The target was a helicase-associated domain-containing protein from Rhizobium leguminosarum.

Target sequence: MSDVPDFSEDELAAVREFANRRYVRGADKWVPKLVHLQLWDEARGKLNARGQRIEAVVVGSHDGSQAEISAIGRWIWGKQTREQRIALEQELLDLKLGWVCEKGGVDLNARGQMLLHGLHMSTR

Starting minibinder sequence: SKEKVIKALKELADGLEPKEKKEFALNMIKHAGIYVKMMARMNGEEEKSEKVLKKLKKLKKVAEEVEKSEEEIDFEKLYYKLLKIVHA

Here is the predicted structure of the unmutated complex.
């Protein structure tokens, strides 16, 4: 069930592409699109309020399932053989916590990063 | 919300061997450092500012204590210690 406001596919896609890359490389290439879609706060250099609401939709609930938490924990803290790493990459993709980055290989997407950082940085 | 994170930390650490628990704790500290740098960048602070460097130095000391200790790791206590450093 979804309480998603009426966000366009262009808005969702642009925020997803930006958010997937925020902590690696290439996020800045998406800022012009975010400006065009009126989702960017140029004074603060970040998503504006609407963009942040869209990001919340893209990343979903901050409550991770046991399966999601287990996969992320194994990804960042576990030691795996190459075969186990490949299986874990597919598991992250199946759980929608990973994406295939431009240089190849699987990395955590925006939701994966949010759950990872939530484990370390929930706060205020 | 902190309660949910502590529950998740304990669940992830549960069943790990002592060496694995130490690596887990060291990775918690590593990710706290990444967070400190990321927040500085987002707030327009230099990553090499005195404030940021003091936080990173404190995190390094916590990591050294974890590396050296043979005692069982209290992940809740570690988590709160990391929060104090990160949000100082």
């Amino acid at each position: 069930m979804s309480d998603v406001p009426d966000f366009s596919e262009d808005e969702l896609a642009a925020v997803r592409e930006f958010a997937n890359r925020r902590y690696v490389r290439g996020a800045d290439k998406w800022v012009p699109k975010l400006v065009h879609l009126q989702l960017w706060d140029e004074a603060r250099g970040k998503l504006n309020a609407r963009g942040q609401r869209i990001e919340a939709v893209v990343v979903g609930s901050h409550d991770g399932s046991q399966a999601e938490i287990s996969a992320i924990g194994r990804w960042i803290w576990g030691k795996q053989t190459r075969e186990q790493r490949i299986a874990l990459e597919q598991e992250l993709l199946d759980l929608k916590l990973g994406w295939v980055c431009e240089k190849g290989g699987v990395d955590l997407n925006a939701r994966g990063q949010m759950l990872l950082h939530g484990l370390h940085m929930s706060t205020r | 919300s902190k309660e949910k994170v502590i529950k998740a930390l304990k669940e992830l650490a549960d069943g790990l061997e002592p060496k694995e628990k130490k690596e887990f704790a060291l990775n918690m500290i590593k990710h706290a450092g990444i967070y400190v740098k990321m927040m500085a960048r987002m707030n327009g602070e230099e990553e090499k500012s005195e404030k940021v460097l003091k936080k990173l130095k404190k995190l390094k000391k916590v990591a050294e204590e974890v590396e050296k200790s043979e005692e069982e790791i209290d992940f809740e206590k570690l988590y709160y210690k990391l929060l104090k450093i990160v949000h100082a």

All structures were computed, and the effect of each mutation was inferred from those predictions rather than measured.

The first variant combined A32F and M42E in binder helix 2 with V86Q in helix 4. The starting design had no reliable placement on the target, so the old residues had no assignable contacts. Owing to these mutations, the modelled complex strengthened, and the variant became the template for further changes. F32 lay against target W77 and H120, Q86 rested on H120 and hydrogen-bonded to it, backbone included, and E42 grazed target R22 and Y23. The added aromatic surface and hydrogen bonds may have helped, but their effects could not be separated here.

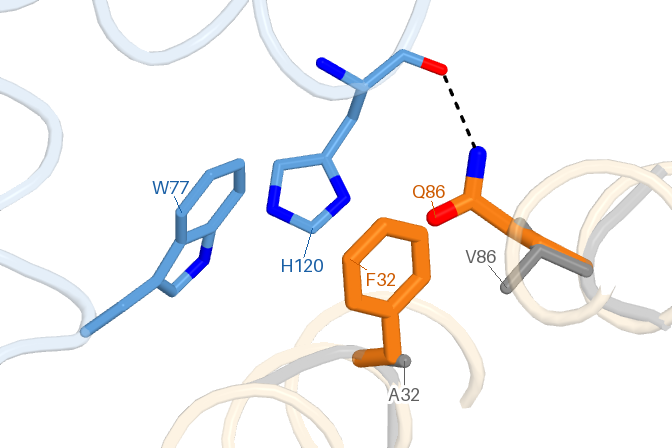
V86Q and A32F near target W77 and H120, with the old binder laid onto the new pose, old side chains gray, new ones orange and target residues blue. These views use one predicted model apiece and draw its polar contacts as dashes; only those that persist from model to model count as bonds in the text.

K2Q replaced a helix 1 lysine that only brushed target S122 and R124. When it came to this mutation, predicted binding stayed about where it was, and the template was kept. Q2 hydrogen-bonded to the backbone of target M121 and touched T123, contacts that apparently added little.

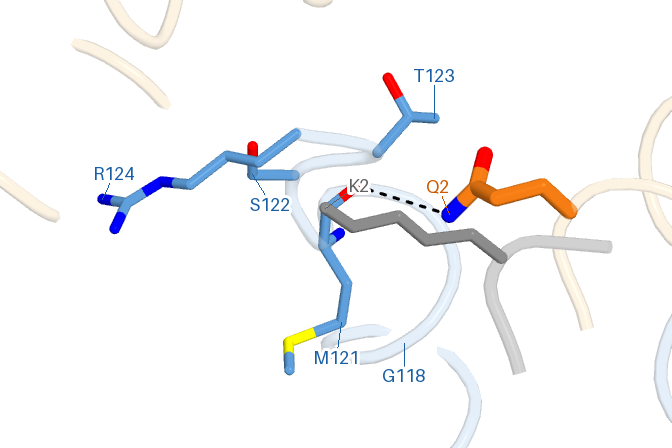
K2Q beside target M121, S122, T123 and R124.

K7R changed a helix 1 lysine that leaned on target Q66. One would have expected this variant to bind about as tightly as the template, which remained in place. R7 kept the contact and added a hydrogen bond to Q66, perhaps worth little because water competes for such bonds.

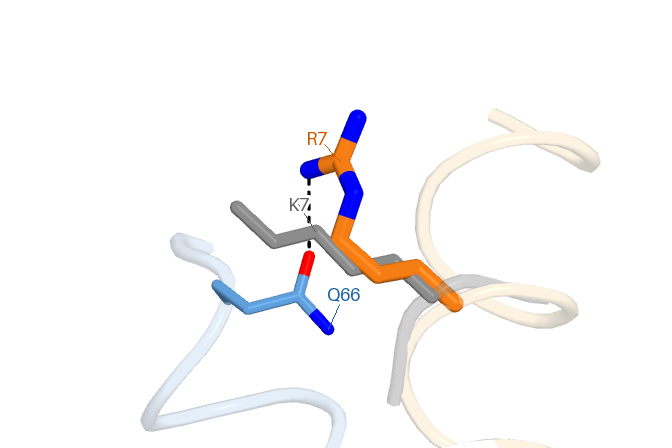
K7R beside target Q66.

L12I altered a helix 1 leucine lying against target R74. Owing to L12I, the predicted complex strengthened greatly, and this variant became the template. I12 touched the same arginine, so the contacts alone did not explain the gain. Isoleucine branches closer to the backbone and may have fitted the nonpolar stem of R74 more snugly.

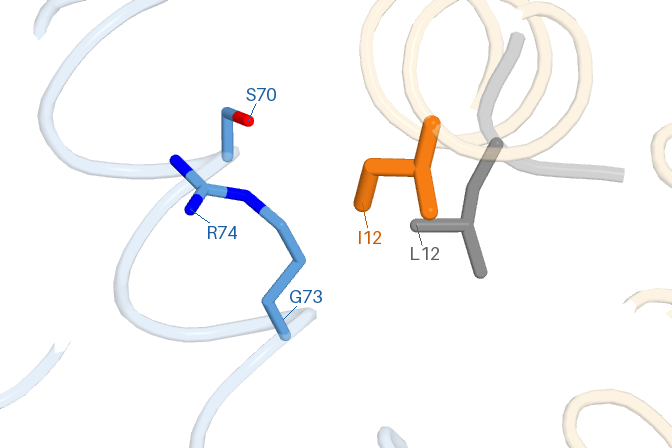
L12I near target S70, G73 and R74.

K7R was tried again on the new template, where K7 still rested on target Q66. Modelled binding stayed roughly where it was, and K7 was retained. The arginine again formed a hydrogen bond to Q66, suggesting that either long, basic side chain served here.

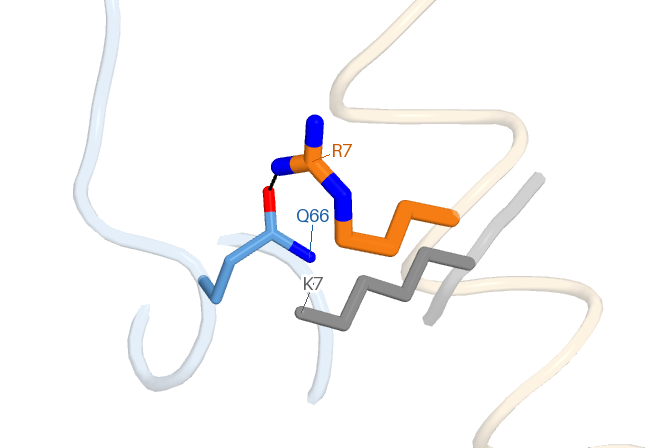
K7R next to target Q66.

L9E put an acid in place of a helix 1 leucine that contacted target W77. One would have expected this variant to bind far more weakly than the template, and it was dropped. It could no longer be docked reliably. A carboxylate is costly to shield from water and was probably a poor substitute for leucine against the indole ring.

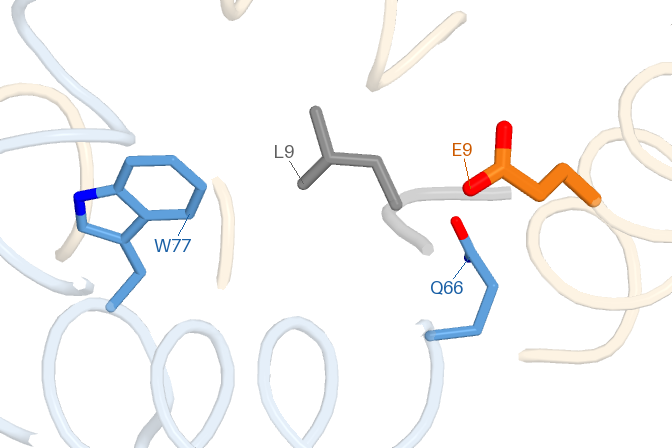
L9E near target Q66 and W77, with the variant laid onto the template's pose.

Q86Y replaced the helix 4 glutamine that touched and hydrogen-bonded to target H120. Owing to Q86Y, the computed complex strengthened, and the variant became the template. Y86 lay against target M121, as did binder Y35 and M39, while binder H87 moved its hydrogen bond from the backbone of H120 to that of M121. Binder F32 lost contact with W77, and binder L83 with H120. Enclosing the hydrophobic methionine seemed to outweigh these losses.

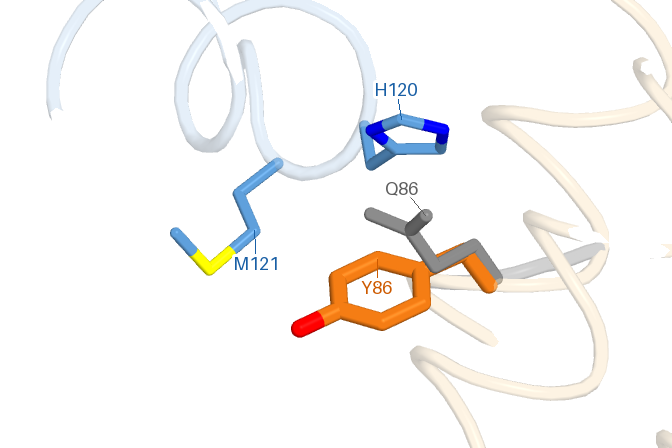
Q86Y beside target H120 and M121.

E23H, F32Y and Y35W were made together in helix 2. E23 had skimmed target K79, F32 had rested on H120, and Y35 had contacted H117, H120 and M121, with a hydrogen bond to H117. When it came to this combination, predicted binding got much worse, and the template stood. H23 touched target K79, and Y32 added a hydrogen bond to the H120 backbone. W35 reached target L116 but lost M121 and the bond to H117, and binder Y79 came away from target L119. The larger rings may have crowded the site, though no single mutation could be blamed.

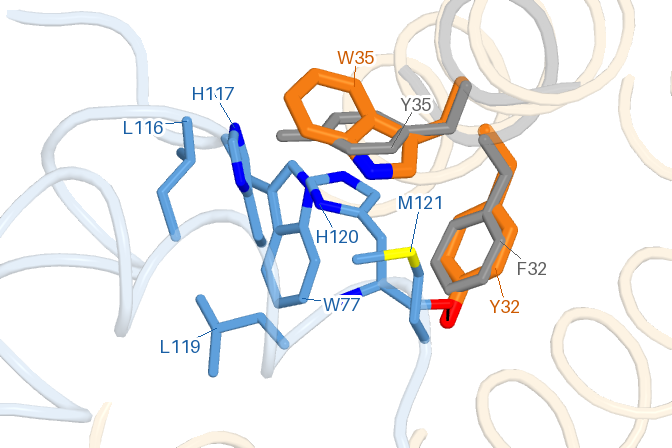
Y35W and F32Y near target L116, H117, H120 and M121.

I12E introduced an acid at the helix 1 isoleucine that lay against target R74. One would have expected much weaker binding than with the template, so I12 stayed. The variant had no dependable binding mode. Although glutamate can pair with arginine, this position appeared to need nonpolar contact rather than an opposite charge.

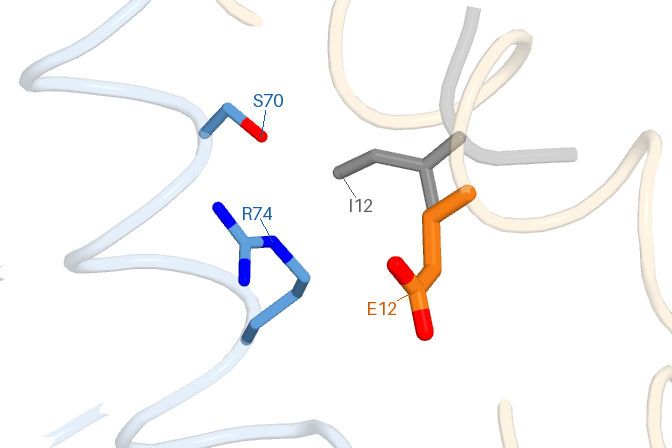
I12E near target S70 and R74.

K2R and I12R in helix 1 were combined with M38L in helix 2. K2 had touched target R124 and shared a backbone-to-backbone hydrogen bond with it, I12 had contacted R74, and M38 had contacted target Y23. Owing to these mutations, the modelled complex weakened sharply, and none was kept. No reliable placement remained. Another positive charge beside R74 was a plausible cause, consistent with a nonpolar preference at position 12, but the other mutations could have contributed.

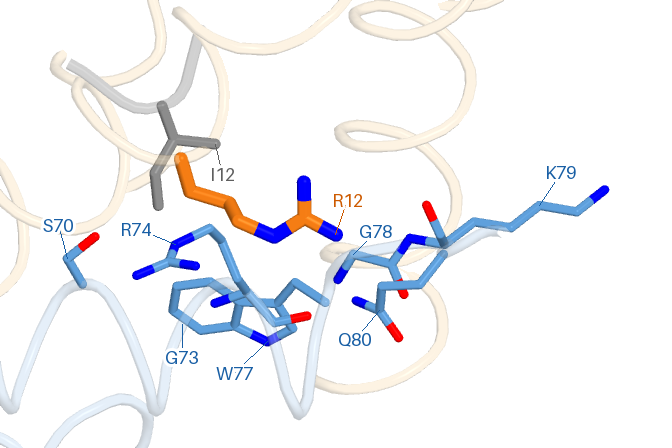
I12R near target S70, G73, R74 and W77, with the variant laid onto the template's pose.

K2Q was revisited now that K2 lay against target R124, their backbones hydrogen-bonded. When it came to this mutation, predicted binding hardly moved, and the template was unchanged. Q2 preserved both interactions and added a hydrogen bond to the backbone of target S122. A bond between backbones needs no particular side chain, which probably explained the tolerance.

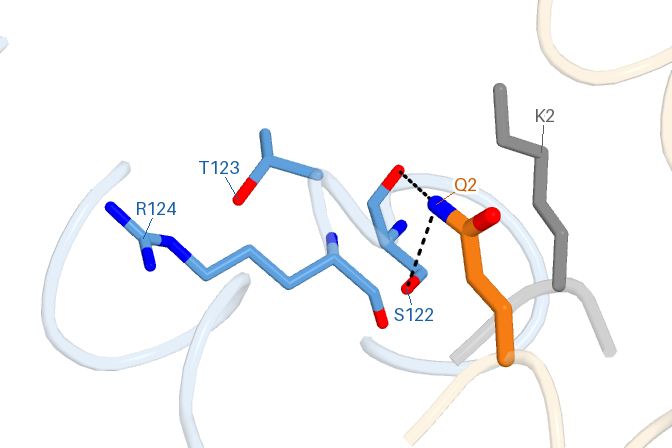
K2Q beside target S122, T123 and R124.

F32A restored the original alanine in helix 2, removing the ring that rested on target H120. One would have expected this variant to bind far more weakly than the template, and F32 was retained. A32 scarcely reached H120. Binder M39 also lost target M121, and binder H87 lost its hydrogen bonds to the M121 and S122 backbone, although binder K2 gained one with S122. The phenyl ring thus seemed both to cover H120 and to steady neighbouring contacts.

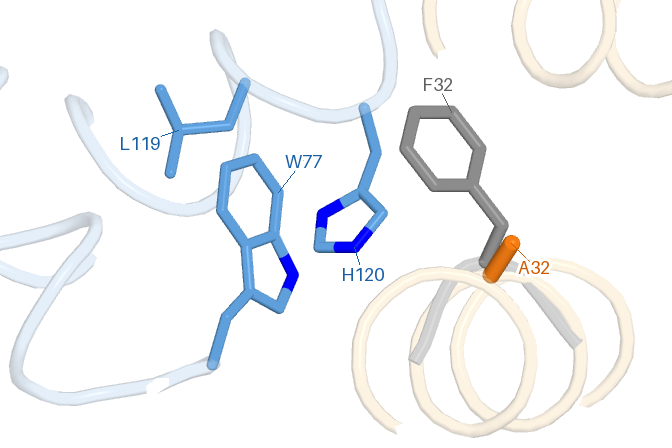
F32A near target W77, L119 and H120.

E11W replaced a helix 1 glutamate that made only glancing contact with target Q66. Owing to E11W, the predicted complex weakened greatly, and the variant was discarded. It had no trustworthy placement on the target. So faint an original contact did not account for the loss, though added bulk or the missing charge might have.

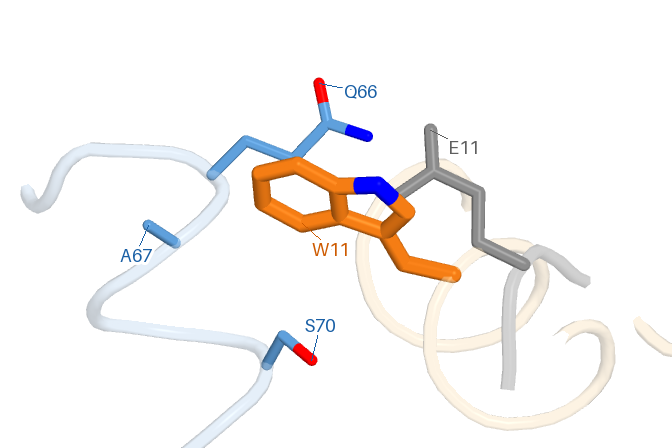
E11W near target Q66, A67 and S70.

E11K reversed the charge of the same glutamate at the fringe of target Q66. Here predicted binding got much worse, and E11 stayed. Again the binder could not be placed reliably. Since both replacements removed the acid, its charge may have mattered, perhaps by stabilizing the lysine-rich helix or complementing nearby basic target residues.

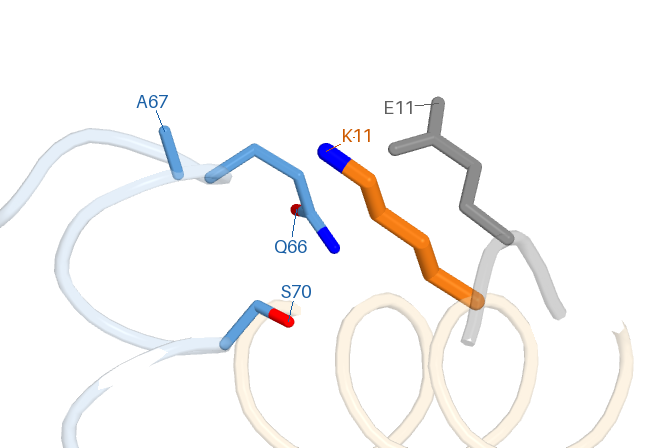
E11K near target Q66, A67 and S70.

M39L changed a helix 2 methionine that touched target Y23 and M121. One would have expected this variant to bind about as tightly as the template, which was kept. L39 made no consistent contact with the target, while binder H31 gained one with H120. The methionine's contacts were apparently dispensable or compensated.

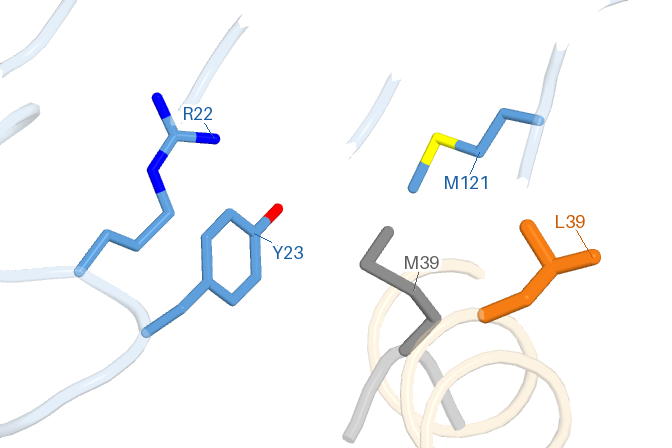
M39L near target R22, Y23 and M121.

Y35I replaced the helix 2 tyrosine that hydrogen-bonded to target H117 and spanned H117, H120 and M121. Owing to Y35I, the modelled complex weakened, and the mutation was not adopted. I35 still touched both histidines but lost the hydrogen bond and M121. Binder Y79 lost target L119, and new contacts from binder H31, M38 and L83 did not make up the difference. Isoleucine probably lacked the reach and polar tip of tyrosine.

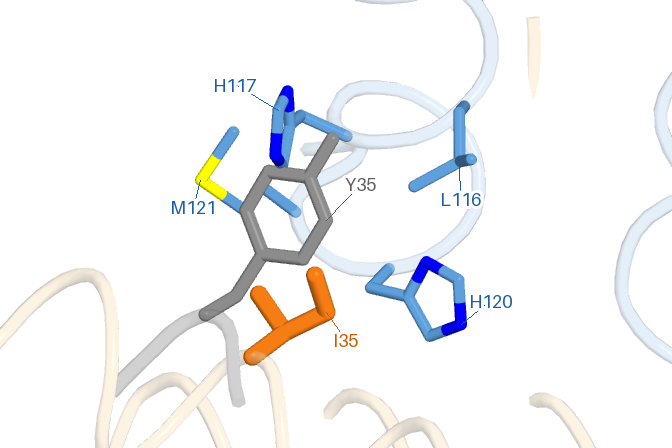
Y35I near target L116, H117, H120 and M121.

N27M replaced a helix 2 asparagine that lay against target W77 and hydrogen-bonded to its backbone. When it came to N27M, predicted binding got far worse, and the template stood. No dependable docking remained. Methionine cannot donate the amide's hydrogen bond, which may have held this helix in register.

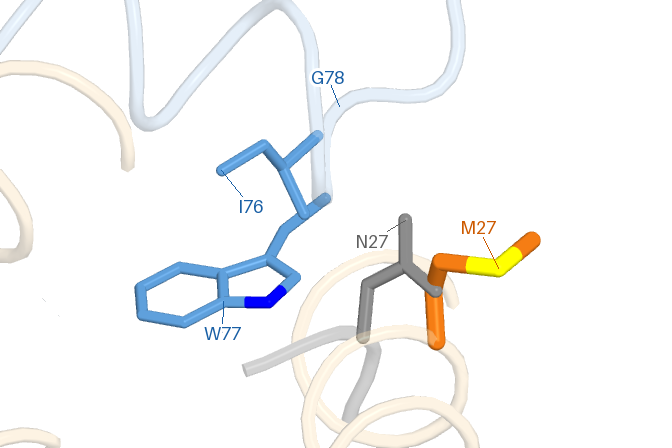
N27M near target I76, W77 and G78.

Y35N put a small amide in place of the tyrosine bonded to target H117 and touching H120 and M121. One would have expected this variant to bind more weakly than the template, so Y35 stayed. N35 kept a hydrogen bond to H117 and contact with H120, but missed M121. Binder M38 gained contact with H117, while binder K2 lost its backbone bond to R124. The H117 bond alone seemed insufficient, since every replacement tried for Y35, tryptophan included, had lost M121.

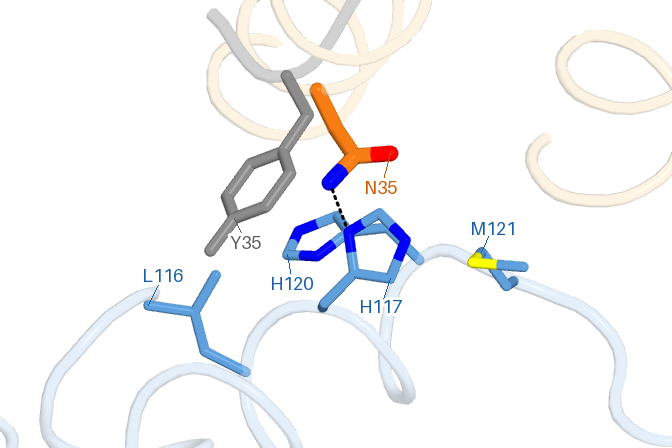
Y35N near target L116, H117, H120 and M121.

E23D shortened a helix 2 glutamate that just reached target K79. With E23D, the predicted complex held about as well as before, and the template was kept. D23 had no persistent target contact, suggesting that the brush with K79 had contributed little.

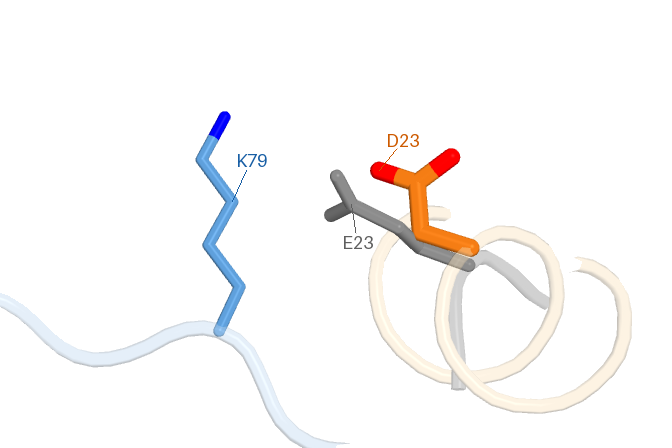
E23D near target K79.

The best design carried L12I, A32F, M42E and V86Y, the last by way of glutamine. It had a confidently modelled interface and was predicted to bind far better than the start.

Final sequence: SKEKVIKALKEIADGLEPKEKKEFALNMIKHFGIYVKMMARENGEEEKSEKVLKKLKKLKKVAEEVEKSEEEIDFEKLYYKLLKIYHA

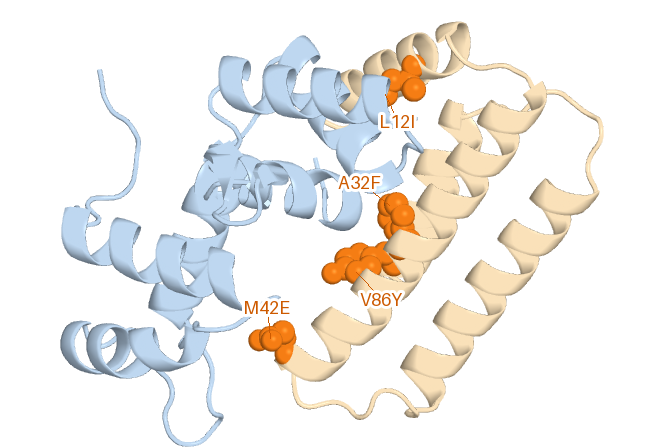
The whole final complex, with the target pale blue, the binder pale orange and the side chains that differ from the start as orange spheres.

Overall, the predictions favored a binder that covered two target patches. At R74 and W77, they favored nonpolar side chains at binder positions 9 and 12, with isoleucine well ahead of leucine at 12, and N27 to hydrogen-bond to the W77 backbone. Binder F24, M28 and H31 also lay against W77 but were not varied. At target H117, H120 and M121, they favored aromatics: F32 on H120, Y35 bonding to H117 while reaching M121, and Y86 on M121. Binder Y79 and H87 added hydrogen bonds to the nearby target backbone, and binder E42 formed a salt bridge with target R22, though none of these was tested alone.

Binder positions 2, 7, 23 and 39 tolerated conservative changes, and extra hydrogen bonds from 2 and 7 brought no predicted gain. The predictions argued against charge at 9 or 12, methionine at 27, smaller side chains at 32 or 35, and tryptophan or lysine in place of E11, however slight its contact with the target appeared.